Interviewer: What is the target, and where does the binder meet it?

Designer: It is a ribonuclease PIN domain-containing protein from Candidatus Diapherotrites. The binder, a nanobody, sits mainly against one helix and the loop after it. Every structure and binding effect here is a computed estimate, with nothing measured.

Interviewer: Here are the sequences, each numbered consecutively, without antibody numbering conventions.

Target: MIYILDAAALLNNESFRFEEGDRYYTTSGVLSEWRDVRSRILAQSGIAQGALIITDPCPVSIEITMEKAEQSGTRLGGNDISLIALAAEFHSRREKFIVLTDDYSVQNVLKKIGVEFRGVMHRKIKGHRSFKGQE

Starting nanobody: QVQLQESGGGLVQPGGSLRLSCAASGSISNFRIFGWYRQAPGKQREPVAISDSNGNTFYAEPVKGRFTISRDNAQNKVYLQMNSLKPEDTAVYYCWLRLRGSGPSSWGQGTQVTVSS

Predicted complex (target, then binder):
């Protein structure tokens, strides 16, 4: 399974680990939020193993994400915008993946674009359904 | 169609500051998103700062904490405050926006910023 990680995936889950057979992506902005020793060591280990890949979205995806947030009236931080934009790129390529995030504002925009997500403590799809297309 | 014109560029020493202005030839009260891009010699144009009508703001990682985007709807202007400038900030800076219900984006002509010791 492919996962896209927000900052809370490491910050708010002390038992998080990179599982064999899974691939993990995040942005340079999210990486910079992992400042505590535990999170930095875990991220560095994941990168060195090739389990965690740092990639940033292209400018067009940032623009589209900001337009979607504006249309929905959603307030987002800059790292949230970058993360959602990356997820939108994976979605446009029809990749099978899940975004790990607890942030309701991020989740609201992911729903609008039809991207699957879960809370950071739960990797499995809740009840075998994604949280997308709600409302 | 909105016409955009940048000003405020120039030559500045490392650590210095500049404030870029972008004047619009029509009302910008109906914009959806706006921002600043830059293009250094031999590089692709890249986003610097983008903001929306709700106050959401994206900054490129190299400029976070040093640059601030803002607007003045009454004067139809968009600004970029650039502090703690570095040689790698040397580029042509372009103002950019997209109106609600409009087609493609509107671009300015660009203003040169040169940071040199």
């Amino acid at each position: 399974m492919i996962y896209i990680l927000d900052a809370a995936a490491l910050l708010n889950n002390e038992s998080f680990r990179f599982e064999e057979g899974d691939r993990y992506y995040t942005t340079s902005g999210v990486l910079s939020e992992w400042r505590d020793v535990r999170s930095r060591i875990l991220a560095q280990s994941g990168i060195a193993q090739g389990a965690l890949i740092i990639t940033d979205p292209c400018p067009v995806s940032i623009e589209i994400t900001m337009e979607k947030a504006e249309q929905s009236g959603t307030r987002l931080g800059g790292n949230d915008i970058s993360l959602i934009a990356l997820a939108a790129e994976f979605h446009s390529r029809r990749e099978k993946f899940i975004v790990l995030t607890d942030d309701y504002s991020v989740q609201n925009v992911l729903k609008k674009i039809g991207v699957e997500f879960r809370g950071v403590m739960h990797r499995k799809i809740k009840g075998h359904r994604s949280f997308k297309g709600q409302e | 169609q909105v016409q955009l014109q940048e000003s405020g560029g120039g030559l500045v020493q490392p650590g210095g500051s500049l404030r870029l202005s972008c004047a619009a030839s029509g009302s910008i009260s109906n914009f959806r998103i706006f921002g600043w891009y830059r293009q250094a010699p031999g590089k692709q144009r890249e986003p610097v700062a983008i903001s929306d009508s709700n106050g959401n703001t994206f900054y490129a990682e190299p400029v976070k904490g040093r640059f601030t985007i803002s607007r003045d709807n009454a004067q139809n202007k968009v600004y970029l405050q650039m502090n703690s400038l570095k040689p790698e900030d040397t580029a042509v800076y372009y103002c950019w926006l997209r109106l609600r219900g409009s087609g493609p984006s509107s671009w300015g002509q660009g203003t040169q910023v040169t940071v040199s010791s």

What does the site offer?

Designer: The target's helix presents acidic Glu63, Glu67 and Glu70 beside hydrophobic Ile62 and Met66. Its loop includes Thr74, Arg75 and Leu76.

Interviewer: The binder's Trp96, in CDR3, rests against the target's Glu63. How would binding shift with W96R?

Designer: It would likely weaken. Arg96 only grazes Glu63, and the nanobody docks differently. The broad ring may provide support that a flexible arginine cannot, despite its attractive charge. The starting design remains the current lead.

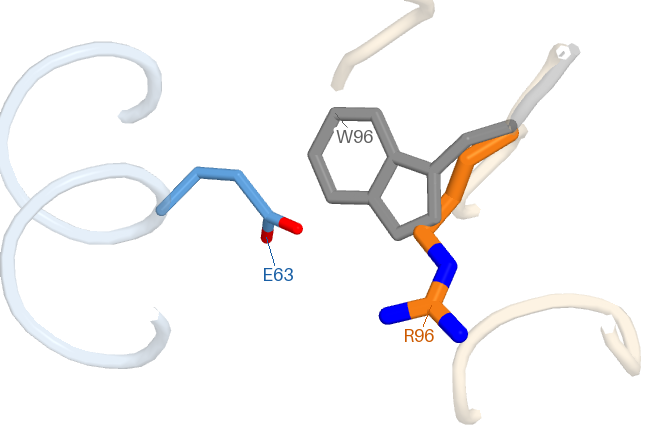
W96R near Glu63, with the old binder laid onto the new pose, the old side chain gray, the new one orange and target residues blue. Only one of the repeated predictions is pictured each time, with dashes for its possible hydrogen bonds; only those that persist from model to model count as bonds in the text.

Interviewer: In CDR2, Asp52 lies against the target's Glu70, while Thr57 brushes Met66, Gly78 and Ile81. Do D52N and T57I together leave affinity intact?

Designer: Predicted affinity actually increases, so this becomes the current lead. Asn52 touches Met66 and Glu70 and hydrogen-bonds to the Met66 backbone, while Ile57 stays peripheral. The binder's Asn54 gains a bond to the Ala69 backbone, and its Asn56 reaches Met66. Removing a negative charge beside Glu70 plausibly helps, but the two mutations' effects cannot be separated.

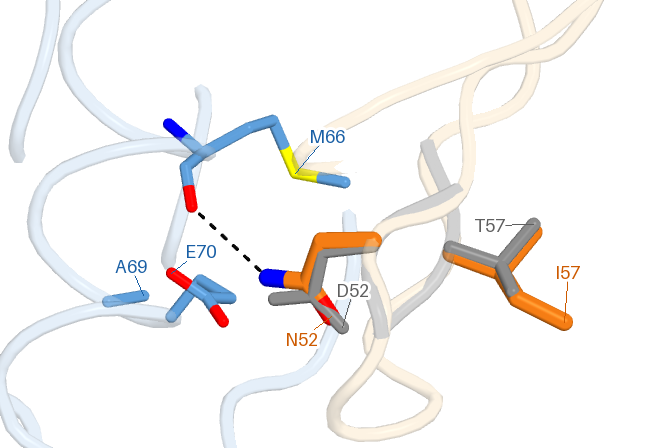
D52N and T57I with the target's Met66, Ala69 and Glu70.

Interviewer: That Asn52 now sits against Met66 and Glu70, and the binder's Gly55 skims the target's Arg75. Do N52Y and G55L make the binder less effective?

Designer: Yes, far less effective by prediction, with no reliable docking arrangement. Tyrosine may crowd the helix, or leucine may disturb a CDR2 turn that needs glycine's flexibility. Either could be responsible, and neither is kept.

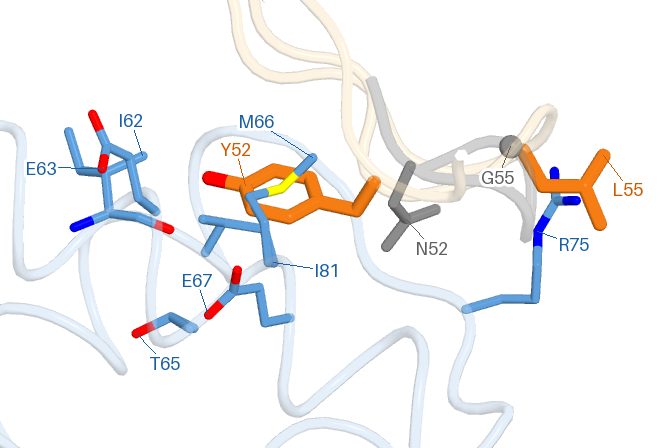
N52Y and G55L laid onto the earlier pose, near target residues including Met66, Glu67 and Arg75.

Interviewer: Arg98 in CDR3 forms salt bridges with the target's Glu63 and Glu67. What's the verdict on R98G?

Designer: Strongly unfavourable in the model, which no longer settles on a complex. Glycine removes a positive charge serving two glutamates and may also loosen CDR3. Arg98 stays.

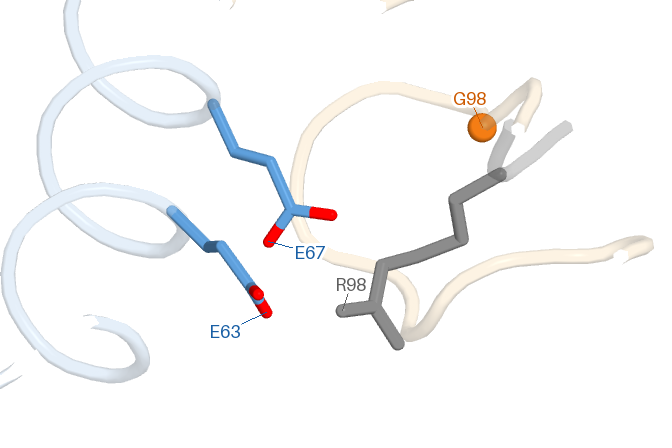
R98G laid onto the earlier pose, with the target's Glu63 and Glu67.

Interviewer: Ile33 in CDR1 contacts the target's Glu63, Met66 and Glu67. Asn54 touches Glu70 and bonds to the Ala69 and Glu70 backbones, while its own backbone bonds to Arg75. Would I33L with N54G be a gain or a loss?

Designer: Neither, as far as the predictions go, so the current lead stands. Leu33 keeps the same partners. Gly54 loses the hydrogen bonds and hardly reaches Glu70, and the binder's Arg32 loses some contact with Glu70. The Asn54 bonds seem dispensable here, unless something offsets their loss.

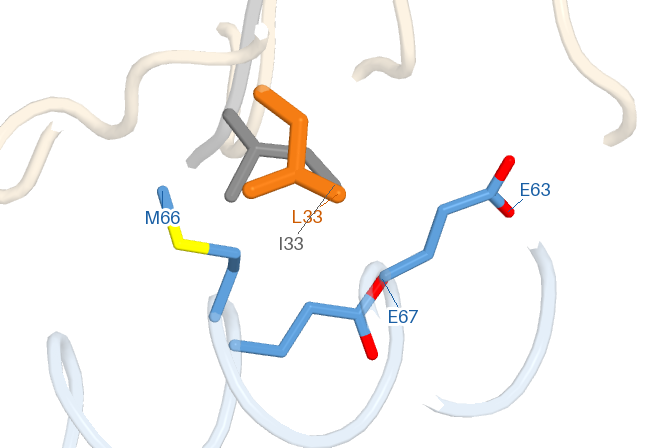
I33L with the target's Glu63, Met66 and Glu67.

Interviewer: Asn52 still contacts Met66 and Glu70, and Arg100 in CDR3 forms a salt bridge with that same target glutamate. How would binding respond to N52F and R100D?

Designer: It would probably weaken sharply, and no dependable pose emerges. A ring at 52 could crowd the helix, and aspartate at 100 could repel Glu70. The blame cannot be divided, and both are dropped.

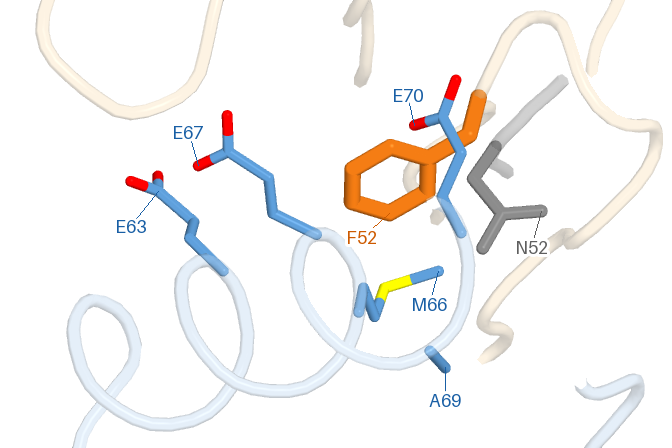
N52F among the target's Glu63, Met66, Glu67, Ala69 and Glu70.

Interviewer: Take I33L alone, where isoleucine touches Glu63, Met66 and Glu67. Does it leave affinity intact?

Designer: Yes, predicted affinity is about the same, and the current lead keeps isoleucine. Leucine, similarly sized and hydrophobic, covers the same patch. The binder's Arg32 loses contact with Glu67, Asn54 its bond to Ala69, and Arg100 its bridge to Glu70, without evident net cost.

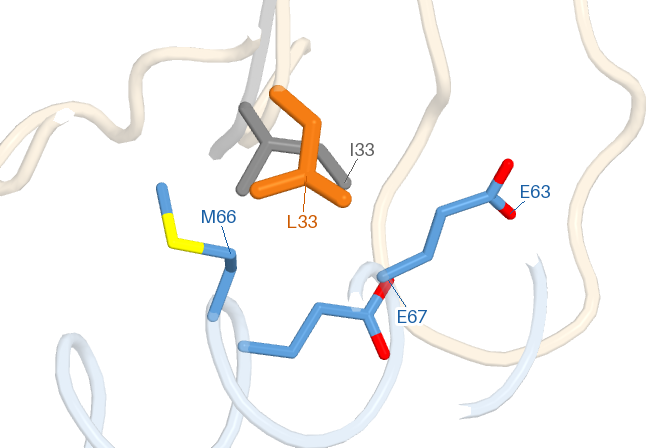
I33L alone beside the target's Glu63, Met66 and Glu67.

Interviewer: Ser51 in CDR2 makes only glancing contact with the target's Met66. Does S51G make the binder less effective?

Designer: No, it is expected to be about equally effective, and it is not adopted. Gly51 is just as marginal. The binder's Asn54 picks up Gly73, while Arg32 loses Glu67 and Gln71. The serine side chain appears to contribute little.

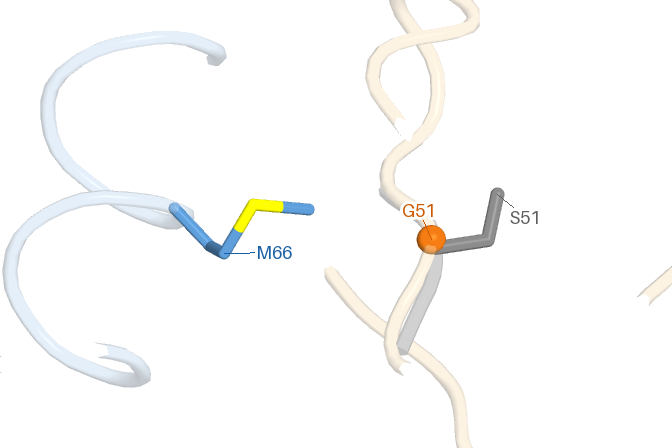
S51G with the target's Met66.

Interviewer: Asn56 in CDR2 touches the target's Met66 and hydrogen-bonds to the backbone of Thr74 and Leu76. What's the verdict on N56E?

Designer: Unfavourable, with much weaker predicted binding and no trustworthy pose. Asparagine's amide can both donate and accept hydrogen bonds. Glutamate is longer, charged and unable to donate, so it probably suits that backbone poorly. Asn56 stays.

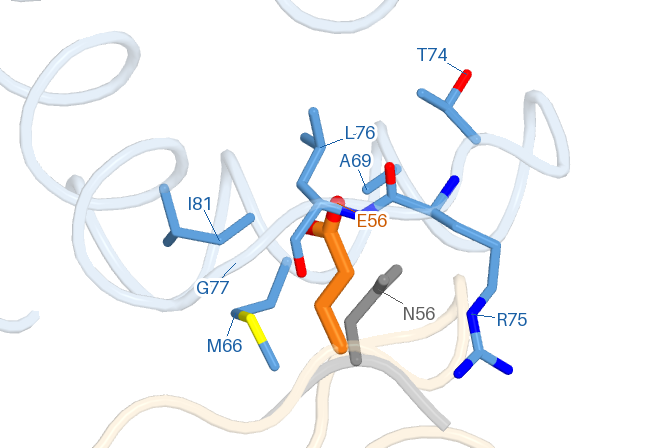
N56E laid onto the earlier pose, near target residues including Met66, Thr74, Arg75 and Leu76.

Interviewer: Back to Asn52, with its bond to the Met66 backbone and its contacts with Met66 and Glu70. Would N52A be a gain or a loss?

Designer: A predicted gain, giving a new current lead. Ala52 touches only Glu70. The binder's Asn54 trades its bond to Ala69 for one to the Thr74 backbone, and Asn56 leaves Met66. A small, uncharged residue may let CDR2 settle better against the target's loop, which also fits the poor showing of both variants with rings here.

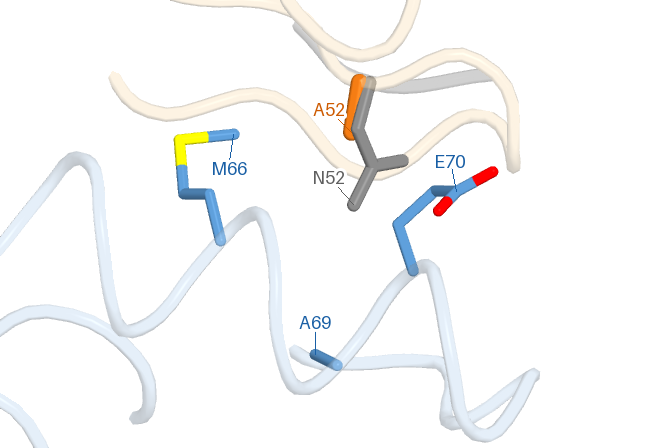
N52A with the target's Met66, Ala69 and Glu70.

Interviewer: With Ala52 in place, Ile33 still meets Glu63, Met66 and Glu67. How would binding shift with I33L now?

Designer: It would probably strengthen, and this variant becomes the current lead. Leu33 has the same partners, so the contacts do not explain the gain. The mutation made little difference alongside Asn52, so its value may depend on the neighbouring side chain.

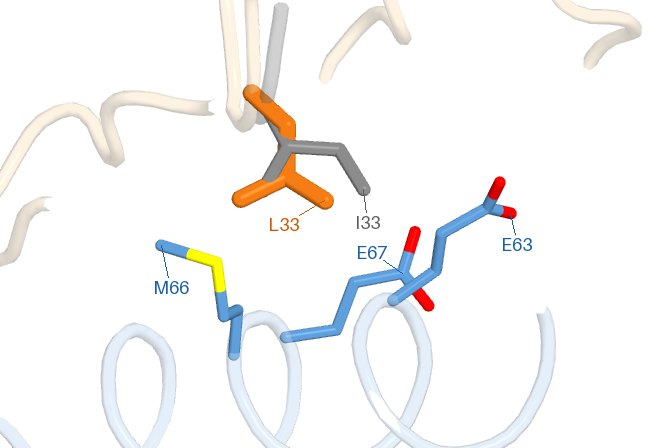
I33L in the Ala52 design, with the target's Glu63, Met66 and Glu67.

Interviewer: Phe58 in CDR2 lies on the target's Ile62 and Met66. Does F58Y preserve affinity?

Designer: Yes, computed affinity is essentially intact, and the current lead is unchanged. Tyr58 covers the same hydrophobic pair, and its hydroxyl apparently adds nothing useful.

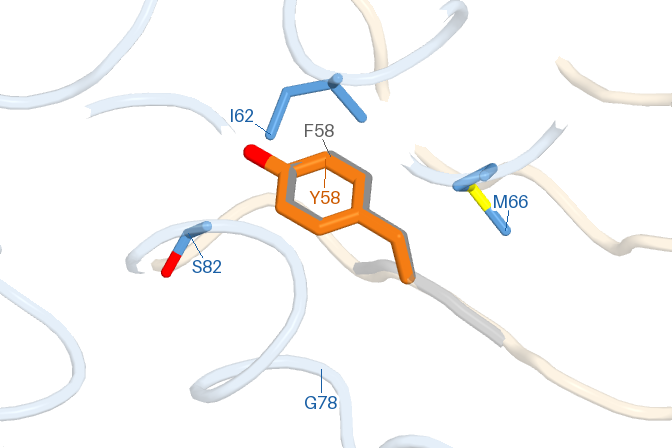
F58Y with the target's Ile62, Met66, Gly78 and Ser82.

Interviewer: Asn54 now touches the target's Glu70, bonds to the Thr74 backbone and uses its own backbone to bond to Arg75. Does N54Q make the binder less effective?

Designer: Yes, much less in the prediction, so it is discarded. Gln54 bonds to Glu70 but loses Thr74 and Arg75. The binder's Arg32 loses its Glu70 salt bridge and its Gln71 contact, and Asn56 stops resting on Leu76. Since glycine was tolerated in an earlier pairing, the trouble is probably the extra length more than the missing bonds.

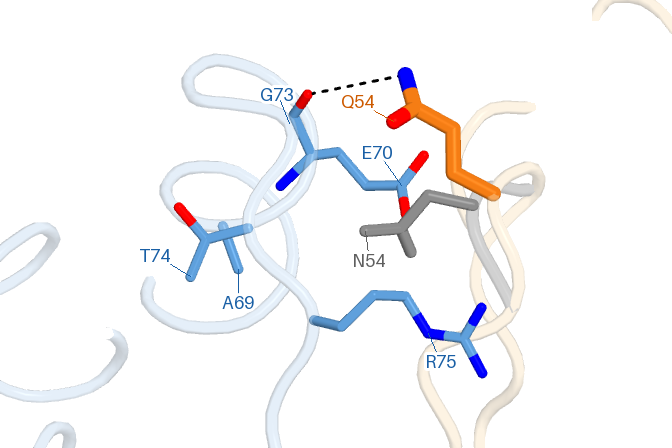
N54Q with the target's Ala69, Glu70, Gly73, Thr74 and Arg75.

Interviewer: Arg100 forms its salt bridge with the target's Glu70. What's the verdict on R100N?

Designer: Unfavourable, with weaker binding expected, so arginine stays. Asn100 finds no lasting partner, the binder's Arg32 loses Glu67, and Asn56 no longer rests on Leu76. A short, neutral side chain probably lacks the reach and charge for this acidic patch.

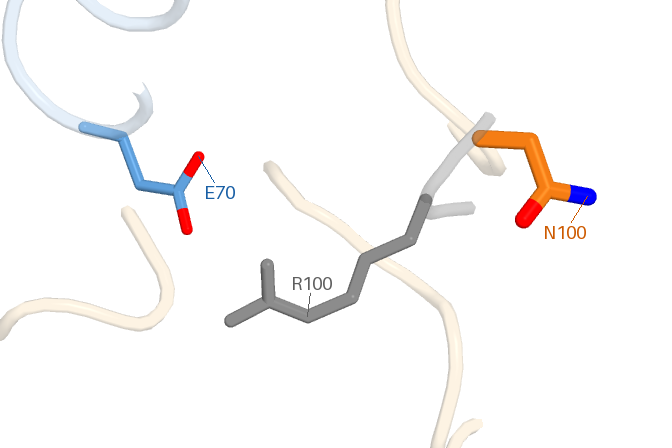
R100N with the target's Glu70.

Interviewer: Phe58 covers Ile62 and Met66, and Arg100 pairs with Glu70. Would F58I with R100E be a gain or a loss?

Designer: A large predicted loss, and neither is kept. Ile58 retains both partners and adds the target's Gly78 and Ile81, but Glu100 holds no steady contact. The same Arg32 and Asn56 contacts disappear as with R100N. That points toward charge reversal at 100, though F58I is untested alone.

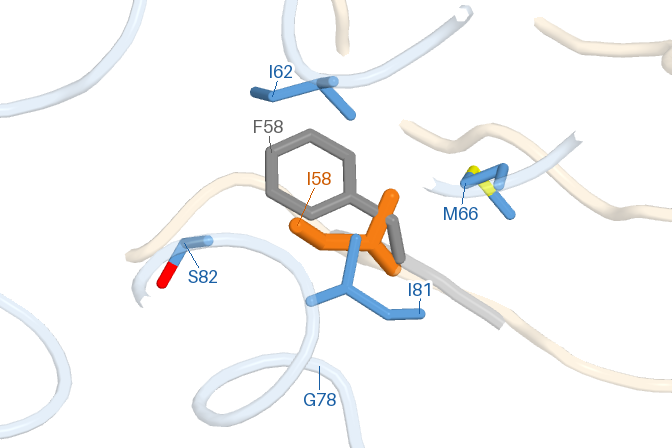
F58I with the target's Ile62, Met66, Gly78, Ile81 and Ser82.

Interviewer: Which design comes out best overall?

Designer: The one carrying I33L, D52A by way of asparagine, and T57I. Its modelled interface is confident, and it is predicted to bind far better than the start.

Final nanobody: QVQLQESGGGLVQPGGSLRLSCAASGSISNFRLFGWYRQAPGKQREPVAISASNGNIFYAEPVKGRFTISRDNAQNKVYLQMNSLKPEDTAVYYCWLRLRGSGPSSWGQGTQVTVSS

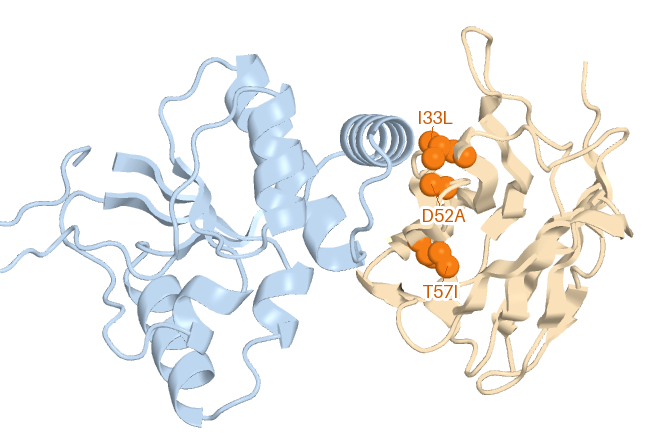
The whole final complex, with the target pale blue, the binder pale orange and side chains that differ from the start as orange spheres.

Interviewer: So what does this target want from a binder?

Designer: The predictions favour positive charge facing its glutamates: the binder's Arg98 at Glu63 and Glu67, and Arg100 at Glu70. Arg32 also pairs with Glu70, though it is never varied. They favour tryptophan at 96, leucine at 33 alongside a small, uncharged residue at 52, and phenylalanine or tyrosine at 58 over the target's Ile62 and Met66. Against the target's loop, they favour asparagine at 56 and a short residue at 54.

They argue against removing Arg98 or Arg100, putting arginine at 96, lengthening 54 or placing glutamate at 56. Rings at 52, leucine at 55 and acids at 100 also look risky, though those appear only in paired mutations.